# Designing a minibinder against CheX

The site on the chemotaxis protein CheX from Cohnella poses a mixed chemical problem. Its methionines and phenylalanines form a greasy surface across helices and loops, with acidic and amide side chains alongside. A binder has to cover the nonpolar part while leaving the polar groups access to water or to partners.

Target sequence: MNIDANTSAIERDGKSERSDELLQDILQALRQVVPLSLGVMDPRSEDEEWQDEWGVLIGVTGDMYGRIVILGEGDVFGRLGESMFGMLLEGDMLHSFVGELANMVTGQAATLVSGRGYRIDITPPTVITGRMHFFGLKNVVKMSVAFERAGELHFIISRDTEGKV

Starting 86-residue minibinder: MKLTKKQALDMIEMLLNFLLYRGVPKKKVKKGMIKVLENVSDKDIEEIVEELKELRDELKENGFFKTKKEKAVLELIEEIIKKYGK

Backbone model:
Amino acid sequence: MNIDANTSAIERDGKSERSDELLQDILQALRQVVPLSLGVMDPRSEDEEWQDEWGVLIGVTGDMYGRIVILGEGDVFGRLGESMFGMLLEGDMLHSFVGELANMVTGQAATLVSGRGYRIDITPPTVITGRMHFFGLKNVVKMSVAFERAGELHFIISRDTEGKV
Amino acid sequence: MKLTKKQALDMIEMLLNFLLYRGVPKKKVKKGMIKVLENVSDKDIEEIVEELKELRDELKENGFFKTKKEKAVLELIEEIIKKYGK
Repeated sequence: MNIDANTSAIERDGKSERSDELLQDILQALRQVVPLSLGVMDPRSEDEEWQDEWGVLIGVTGDMYGRIVILGEGDVFGRLGESMFGMLLEGDMLHSFVGELANMVTGQAATLVSGRGYRIDITPPTVITGRMHFFGLKNVVKMSVAFERAGELHFIISRDTEGKV
Repeated sequence: MKLTKKQALDMIEMLLNFLLYRGVPKKKVKKGMIKVLENVSDKDIEEIVEELKELRDELKENGFFKTKKEKAVLELIEEIIKKYGK
């Protein structure tokens, strides 16, 4: 198969090069700010059955339109906070940390994206608790990350609009 | 862990709000702030200390010393400035 210069990225089945790059930039930001070893896991294929109790929704605008979703258990976020601050977070303090972690990671990812020649802006994160299902997400790309001693977080990028190639 | 100046300042703001609004003891907040600053470059520490001095001055100008929690925030900021400033 020859993927020439005119068609290479266009022929991917539902994937977006920018969404993949954003996930890589998120991963780099996680490695920078979290003092725990981490590894990328195979993407989940059935996340409507996911039992995560915490989520974060971040809007993306600019040269890319869409959303970033972060999913995980409260225990995982709590252990991440303890690794970063030396402080066991609970109650509404954990809520604040989850929002701040999302803000740090996605903000750094937006900075890294500008180094690739395009610009995105992120919205303030919305922290959601409770079991949730997402409907109507388009052009989805997923990444799951396992943190040593803390557990797993799951990242979803959804793009609303495919740009003309 | 390696933090940029902006990330460290955002985390410091969150920690100060824990003291001011969430009932976290000053001692715990201070420990968290020190851990944050241990993971920032020496150059960025100097800039963060300057930002904390500006914040302190703004808070004093706005009368941010009327409650026990407000006084504790100012005390903590001064302690950090003293520890990392020269």

Nothing here is measured: all structures and outcomes are computed predictions.

At the start, binder helix 1 lies along target D92 to M104, helix 2 meets target S83 to F85, and the binder's N-terminal loop rests by target Q32 and V33. Each design modifies the running best and is compared with it. Residues belong to the binder unless marked as the target's.

## 1. R22D

R22, in helix 1, lies against target M93 and forms a salt bridge with target D92. Reversing its charge is computed to be favorable, and this design becomes the running best.

D22 makes no lasting contact, but Y21 now meets target D92 and M93, and K28 reaches target M87. This new packing may be worth more than the salt bridge, since ion pairs must compete with water.

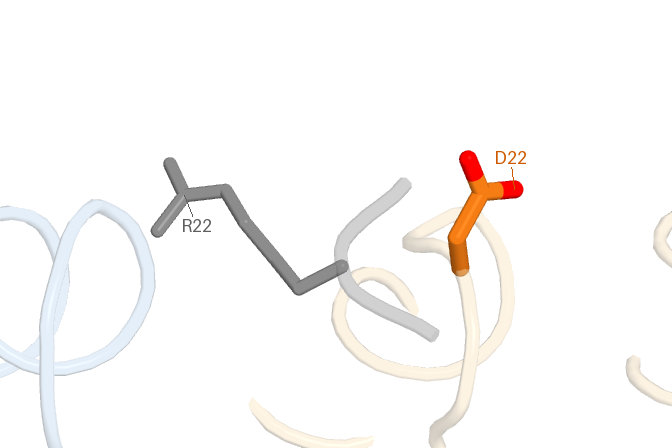
R22D, with the old binder laid onto the new pose, the old side chain gray and the new one orange; target residues, blue in close-ups, are too distant to appear here. In every panel, a dashed line is a polar contact in that particular model; the text goes by what most predictions agree on, which may be fewer bonds.

## 2. K2N + M11L + D22E + E38S

K2, in the N-terminal loop, shares a backbone hydrogen bond with target Q32, and M11 in helix 1 touches target F85 and M104. D22 and helix 2's E38 have no steady partners. The combination is predicted to be advantageous, and all four substitutions carry forward.

N2 keeps the backbone bond, L11 retains only target M104, and S38 stays free. E22 reaches target M93, though near the like charge of target D92. V24 gains target M87, while Y21 loses its contacts. Added packing on the methionines may help, but no single substitution can be credited.

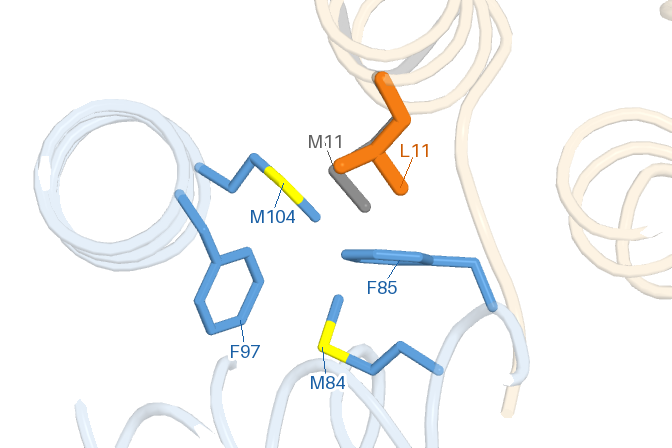
M11L beside target M84, F85, F97 and M104.

## 3. N2S + L3A + Q7K + D10G

N2 bonds to the backbone of target Q32, and L3 rests on target V33. In helix 1, Q7 touches target M104 and D10 sits near target E100. These substitutions are predicted to be severely damaging and are dropped.

S2, A3 and G10 hold no steady contacts, and K7 moves to target V33. K35 gains target G86, but M1 loses target V33, P35 and M84. The N-terminal anchor appears to come loose, and glycine may also weaken the helix.

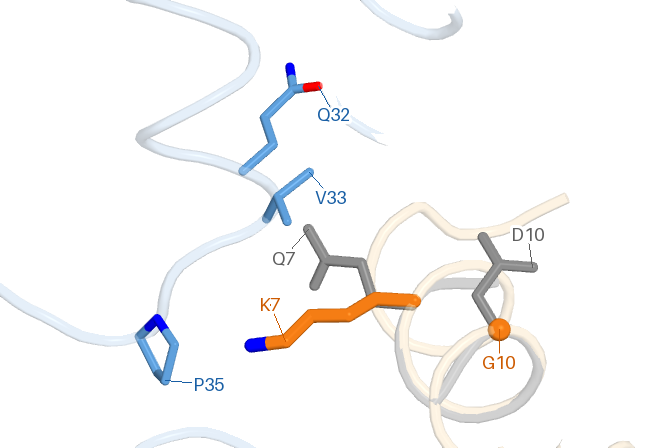
Q7K and D10G with target Q32, V33 and P35, the old binder laid onto the new pose.

## 4. D10S

D10 places its negative charge close to that of target E100. Serine is predicted to be tolerated, with no clear gain, so the running best keeps aspartate.

S10 hydrogen-bonds to target E100. Trading repulsion for a bond looks helpful, and the contacts do not explain why it matters so little.

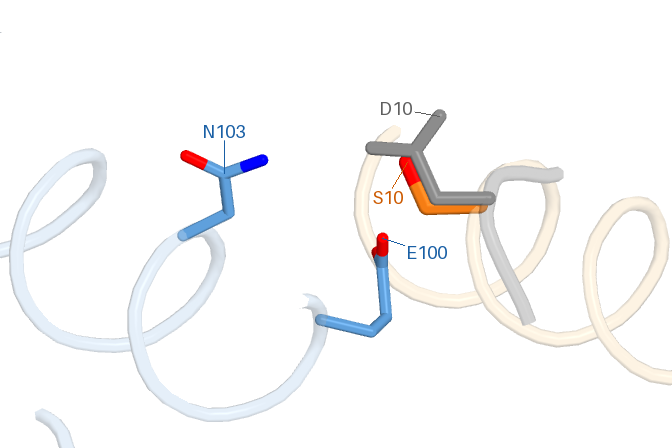
D10S beside target E100 and N103.

## 5. I48V

I48, in helix 3, has no steady contact with CheX. Shortening it is computed to be neutral, and the substitution is not kept. V48 also stays off the target, which probably explains the indifference.

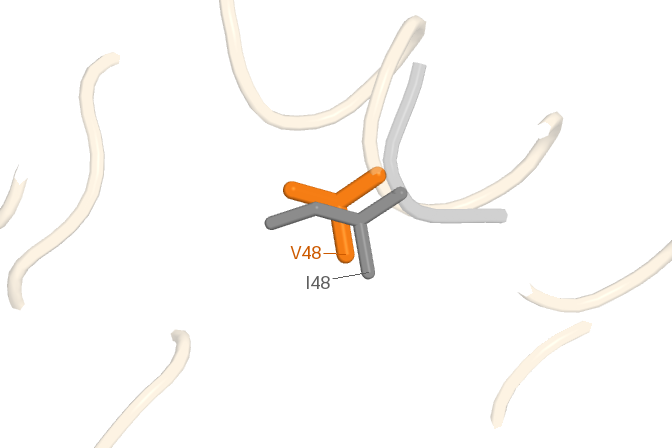
I48V, with no target residue near enough to draw.

## 6. L11F + L15M + V24A + K28R

In helix 1, L11 touches target M104 and L15 touches target F85. Loop residue V24 meets target M87 and M93, and K28 in helix 2 shares target M87. The set is computed to be strongly unfavorable and is discarded.

F11 spreads across target M84, F85, F97, E100 and M104, and M15 keeps target F85. However, A24 only grazes target M93, R28 only grazes target M87, and F18 loses target S96. Extra contact at position 11 apparently cannot offset looser packing around the loop.

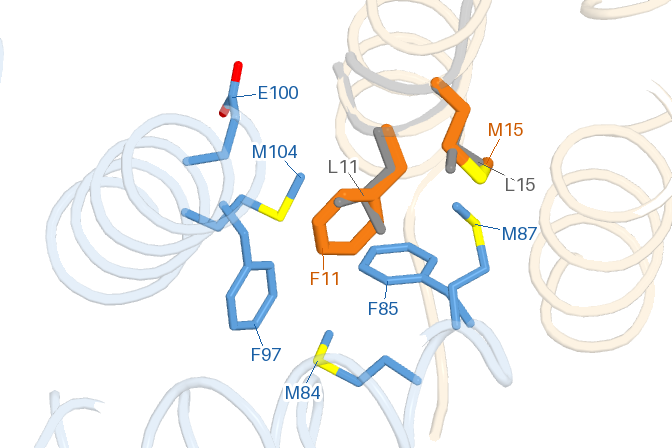
L11F and L15M among target M84, F85, M87, F97, E100 and M104.

## 7. F18W + V24H + K35I

F18, in helix 1, nestles among target M87, L89, M93 and S96, while V24 spans target M87 and M93. K35, in helix 2, lies on target M84 and F85 and hydrogen-bonds to the backbone of target S83. Replacing all three is predicted to be highly damaging, so the running best stands.

W18 keeps its nonpolar partners and hydrogen-bonds to target S96. H24 and K28 both lose target M87, E22 loses target M93, and I35 retains only target F85. These losses plausibly outweigh the new bond; isoleucine's side chain cannot donate a hydrogen bond as lysine's does.

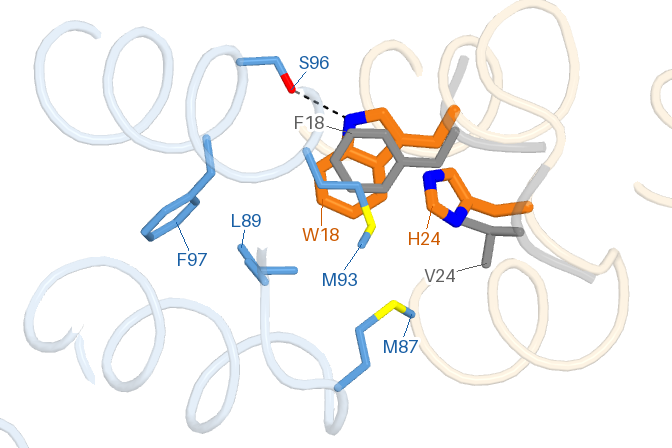
F18W and V24H with target M87, L89, M93, S96 and F97.

## 8. D10S + L11I + E22S

D10 and E22 sit near the target acids E100 and D92, respectively. E22 also touches target M93, and L11 touches target M104. The trio is predicted to be tolerated, without improvement, and is not adopted.

S10 bonds to target E100, while I11 and S22 keep their predecessors' packing partners. Both like-charge pairings disappear without benefit, suggesting that they cost little.

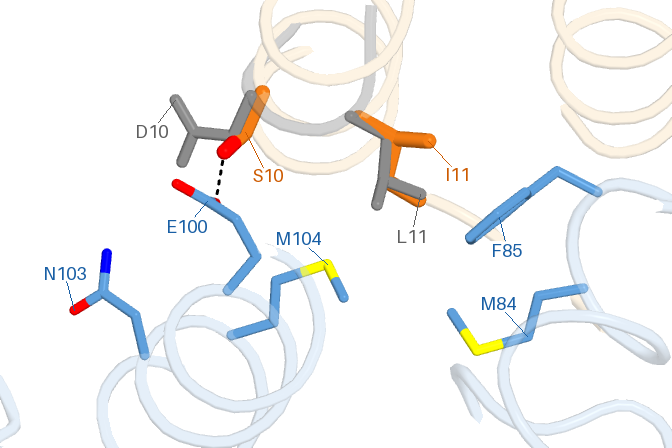
L11I and D10S with target M84, F85, E100, N103 and M104.

## 9. N2G + L11I + V24F

N2 holds the backbone of target Q32, L11 meets target M104, and V24 covers target M87 and M93. This design is computed to be very unfavorable and is set aside.

The binder shifts. G2 loses the backbone bond, I11 moves to target M84 and F85, and F24 lies on target M93 and S96. M1 releases target V33 and M84, and Q7 leaves target M104. Since L11I is tolerated within design 8, flexible glycine or bulky phenylalanine is the likelier cause.

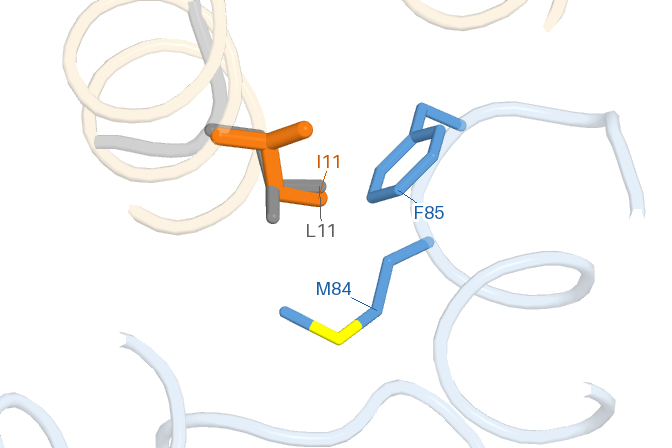
L11I with target M84 and F85, the old binder laid onto the new pose.

## 10. N2K + T4N + E22F + G32A

N2 bonds to target Q32, and E22 rests on target M93. T4 in the N-terminal loop brushes target Q108, as G32 in helix 2 does target F85. Together the substitutions are predicted to be severely damaging, and none is retained.

No reliable binding arrangement emerges, so contacts cannot explain the result. Lysine at position 2 is a weaker suspect, because the starting design accommodates it.

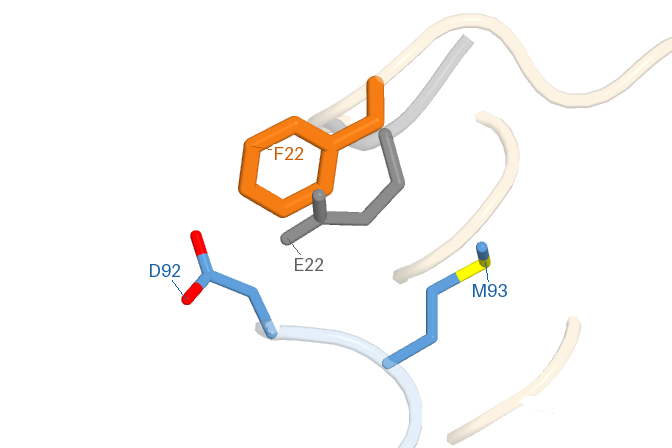
E22F with target D92 and M93, the variant laid onto the earlier design's pose.

## 11. Q7V

Q7 lies against target M104 near the start of helix 1. Valine here is computed to be strongly unfavorable, and glutamine stays.

V7 turns to target V33, as K7 does in design 3. M1 loses target V33 and M84, and N2 loses its backbone bond. Although L11 and V36 gain target F85, the branched valine seems to unseat the N-terminal loop by taking over one of its partners.

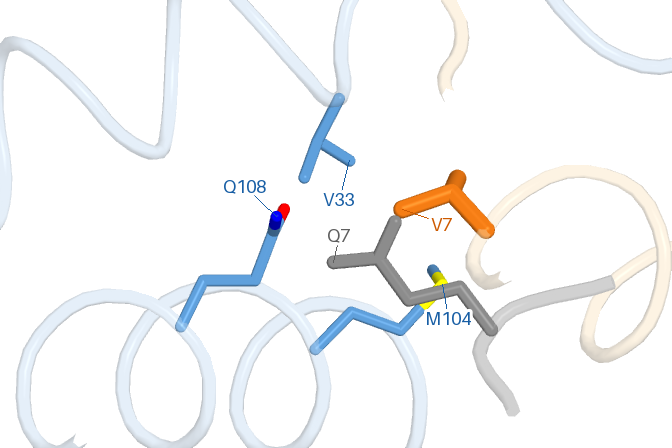
Q7V with target V33, M104 and Q108.

## 12. L11A + F18N + V29A + G32F

L11 touches target M104, and F18 contacts target M87, L89, M93 and S96. In helix 2, V29 and G32 skim target M87 and F85, respectively. The design is predicted to be heavily damaging and is rejected.

The binder cannot be placed with confidence, leaving no contacts to read. Possibly it sheds too much nonpolar surface, or the ring at position 32 crowds the interface.

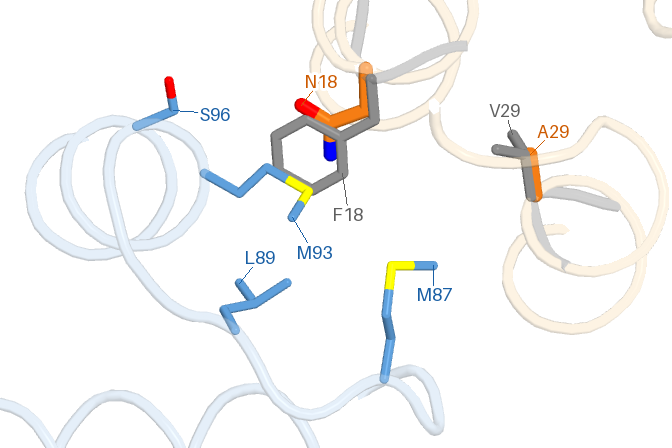
F18N and V29A with target M87, L89, M93 and S96, the variant laid onto the earlier design's pose.

## 13. Q7N + E13K + G32A

Q7 touches target M104, E13 in helix 1 has no steady partner, and G32 just reaches target F85. This combination is computed to be favorable and becomes the running best.

N7 keeps target M104 and adds a hydrogen bond to target Q108. A32 settles against target F85, K13 stays off the target, and F18 loses target M87. The shorter amide and the helix-friendly alanine are both plausible contributors, though neither is tested alone.

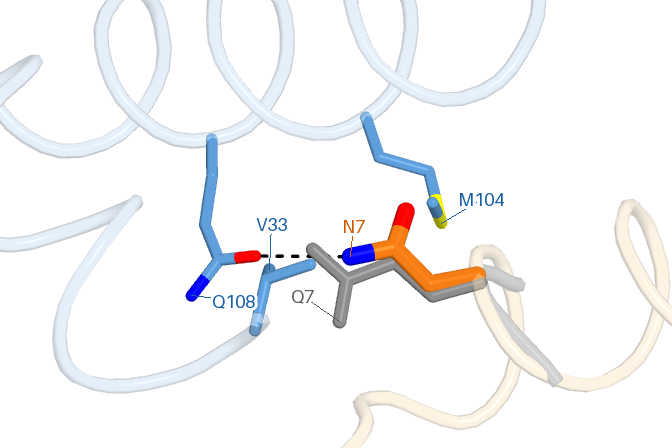
Q7N with target V33, M104 and Q108.

## 14. E46K

E46, in helix 3, makes no lasting target contact. The charge reversal is computed to be neutral and is not carried forward. K46 finds no partner either, so charge here probably matters little.

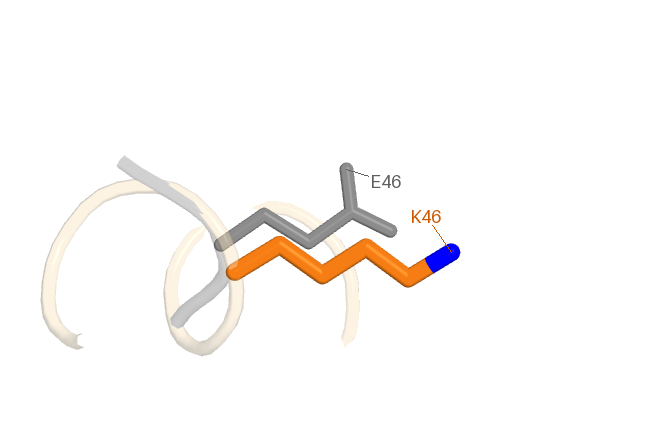
E46K, with no target residue close enough to show.

## 15. K27E + N39F + I45V

K27 and N39 in helix 2 and I45 in helix 3 all lack steady contacts. Their replacement is predicted to be tolerated but no better, leaving the running best unchanged.

E27 and V45 remain free, while F39 lands on target P35 and M84. M1 trades target M84 for target V34, and K35 loses its bond to target S83. The gains and losses may cancel.

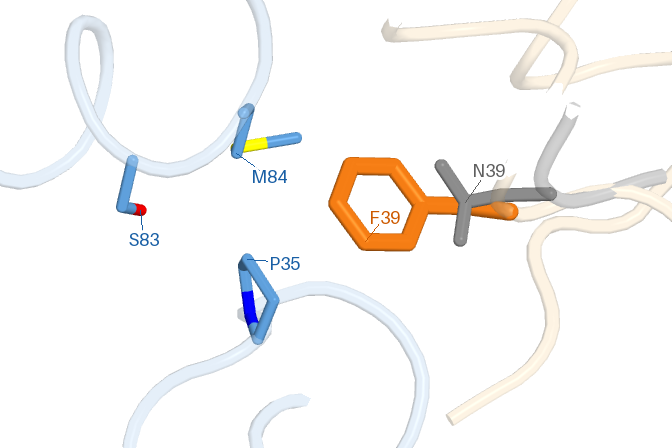
N39F beside target P35, S83 and M84.

## 16. F18V

F18 now sits against target L89, M93 and S96. Shrinking it to valine is predicted to be severely damaging, so phenylalanine remains.

V18 scarcely reaches target M93 and S96. Farther away, N2 and N7 lose their hydrogen bonds and M1 exchanges target M84 for target V34. The ring therefore seems to help seat the whole helix.

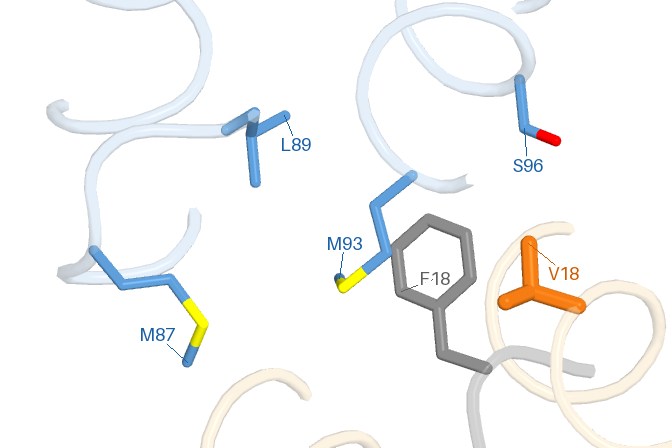
F18V with target M87, L89, M93 and S96.

## The final design

The overall best is design 13, carrying K2N + Q7N + M11L + E13K + R22E + G32A + E38S. It is computed to be far more favorable than the start, and its interface is predicted with confidence.

Final sequence: MNLTKKNALDLIKMLLNFLLYEGVPKKKVKKAMIKVLSNVSDKDIEEIVEELKELRDELKENGFFKTKKEKAVLELIEEIIKKYGK

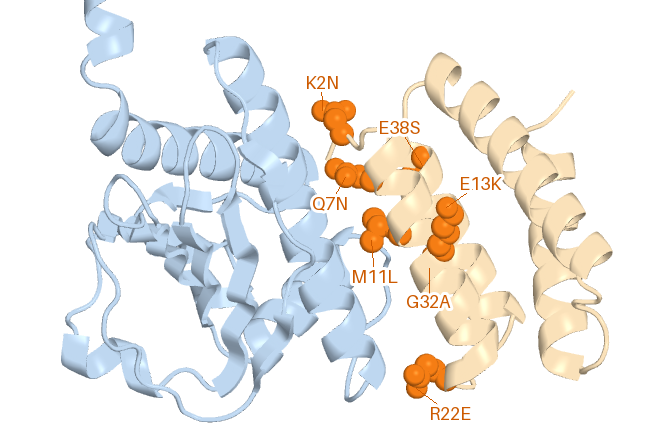
The final complex, with the target pale blue, the binder pale orange and side chains that differ from the start as orange spheres.

## What CheX wants from a binder

The predictions favor a nonpolar helix 1 face, with L11, M14, L15 and F18 covering target F85, L89, M93, F97 and M104. Single substitutions give the clearest evidence at two positions: 18 favors phenylalanine over the smaller valine, and 7 favors an amide that stays on target M104. Asparagine there also bonds to target Q108.

Grouped substitutions suggest the rest. They favor valine at 24 and lysine at 28 against target M87, a small residue at 32 against target F85, and lysine at 35 by target S83 and M84. Every improved design keeps the N-terminal loop seated, with position 2 bonded to the backbone of target Q32.

The predictions argue against valine at 7 or 18, arginine at 22 despite its salt bridge, and combinations that loosen either contacting loop. Relieving like charges at 10 and 22 or altering helix 3 brings no computed gain, and added aromatic contacts offer no predicted benefit when existing contacts are lost alongside them.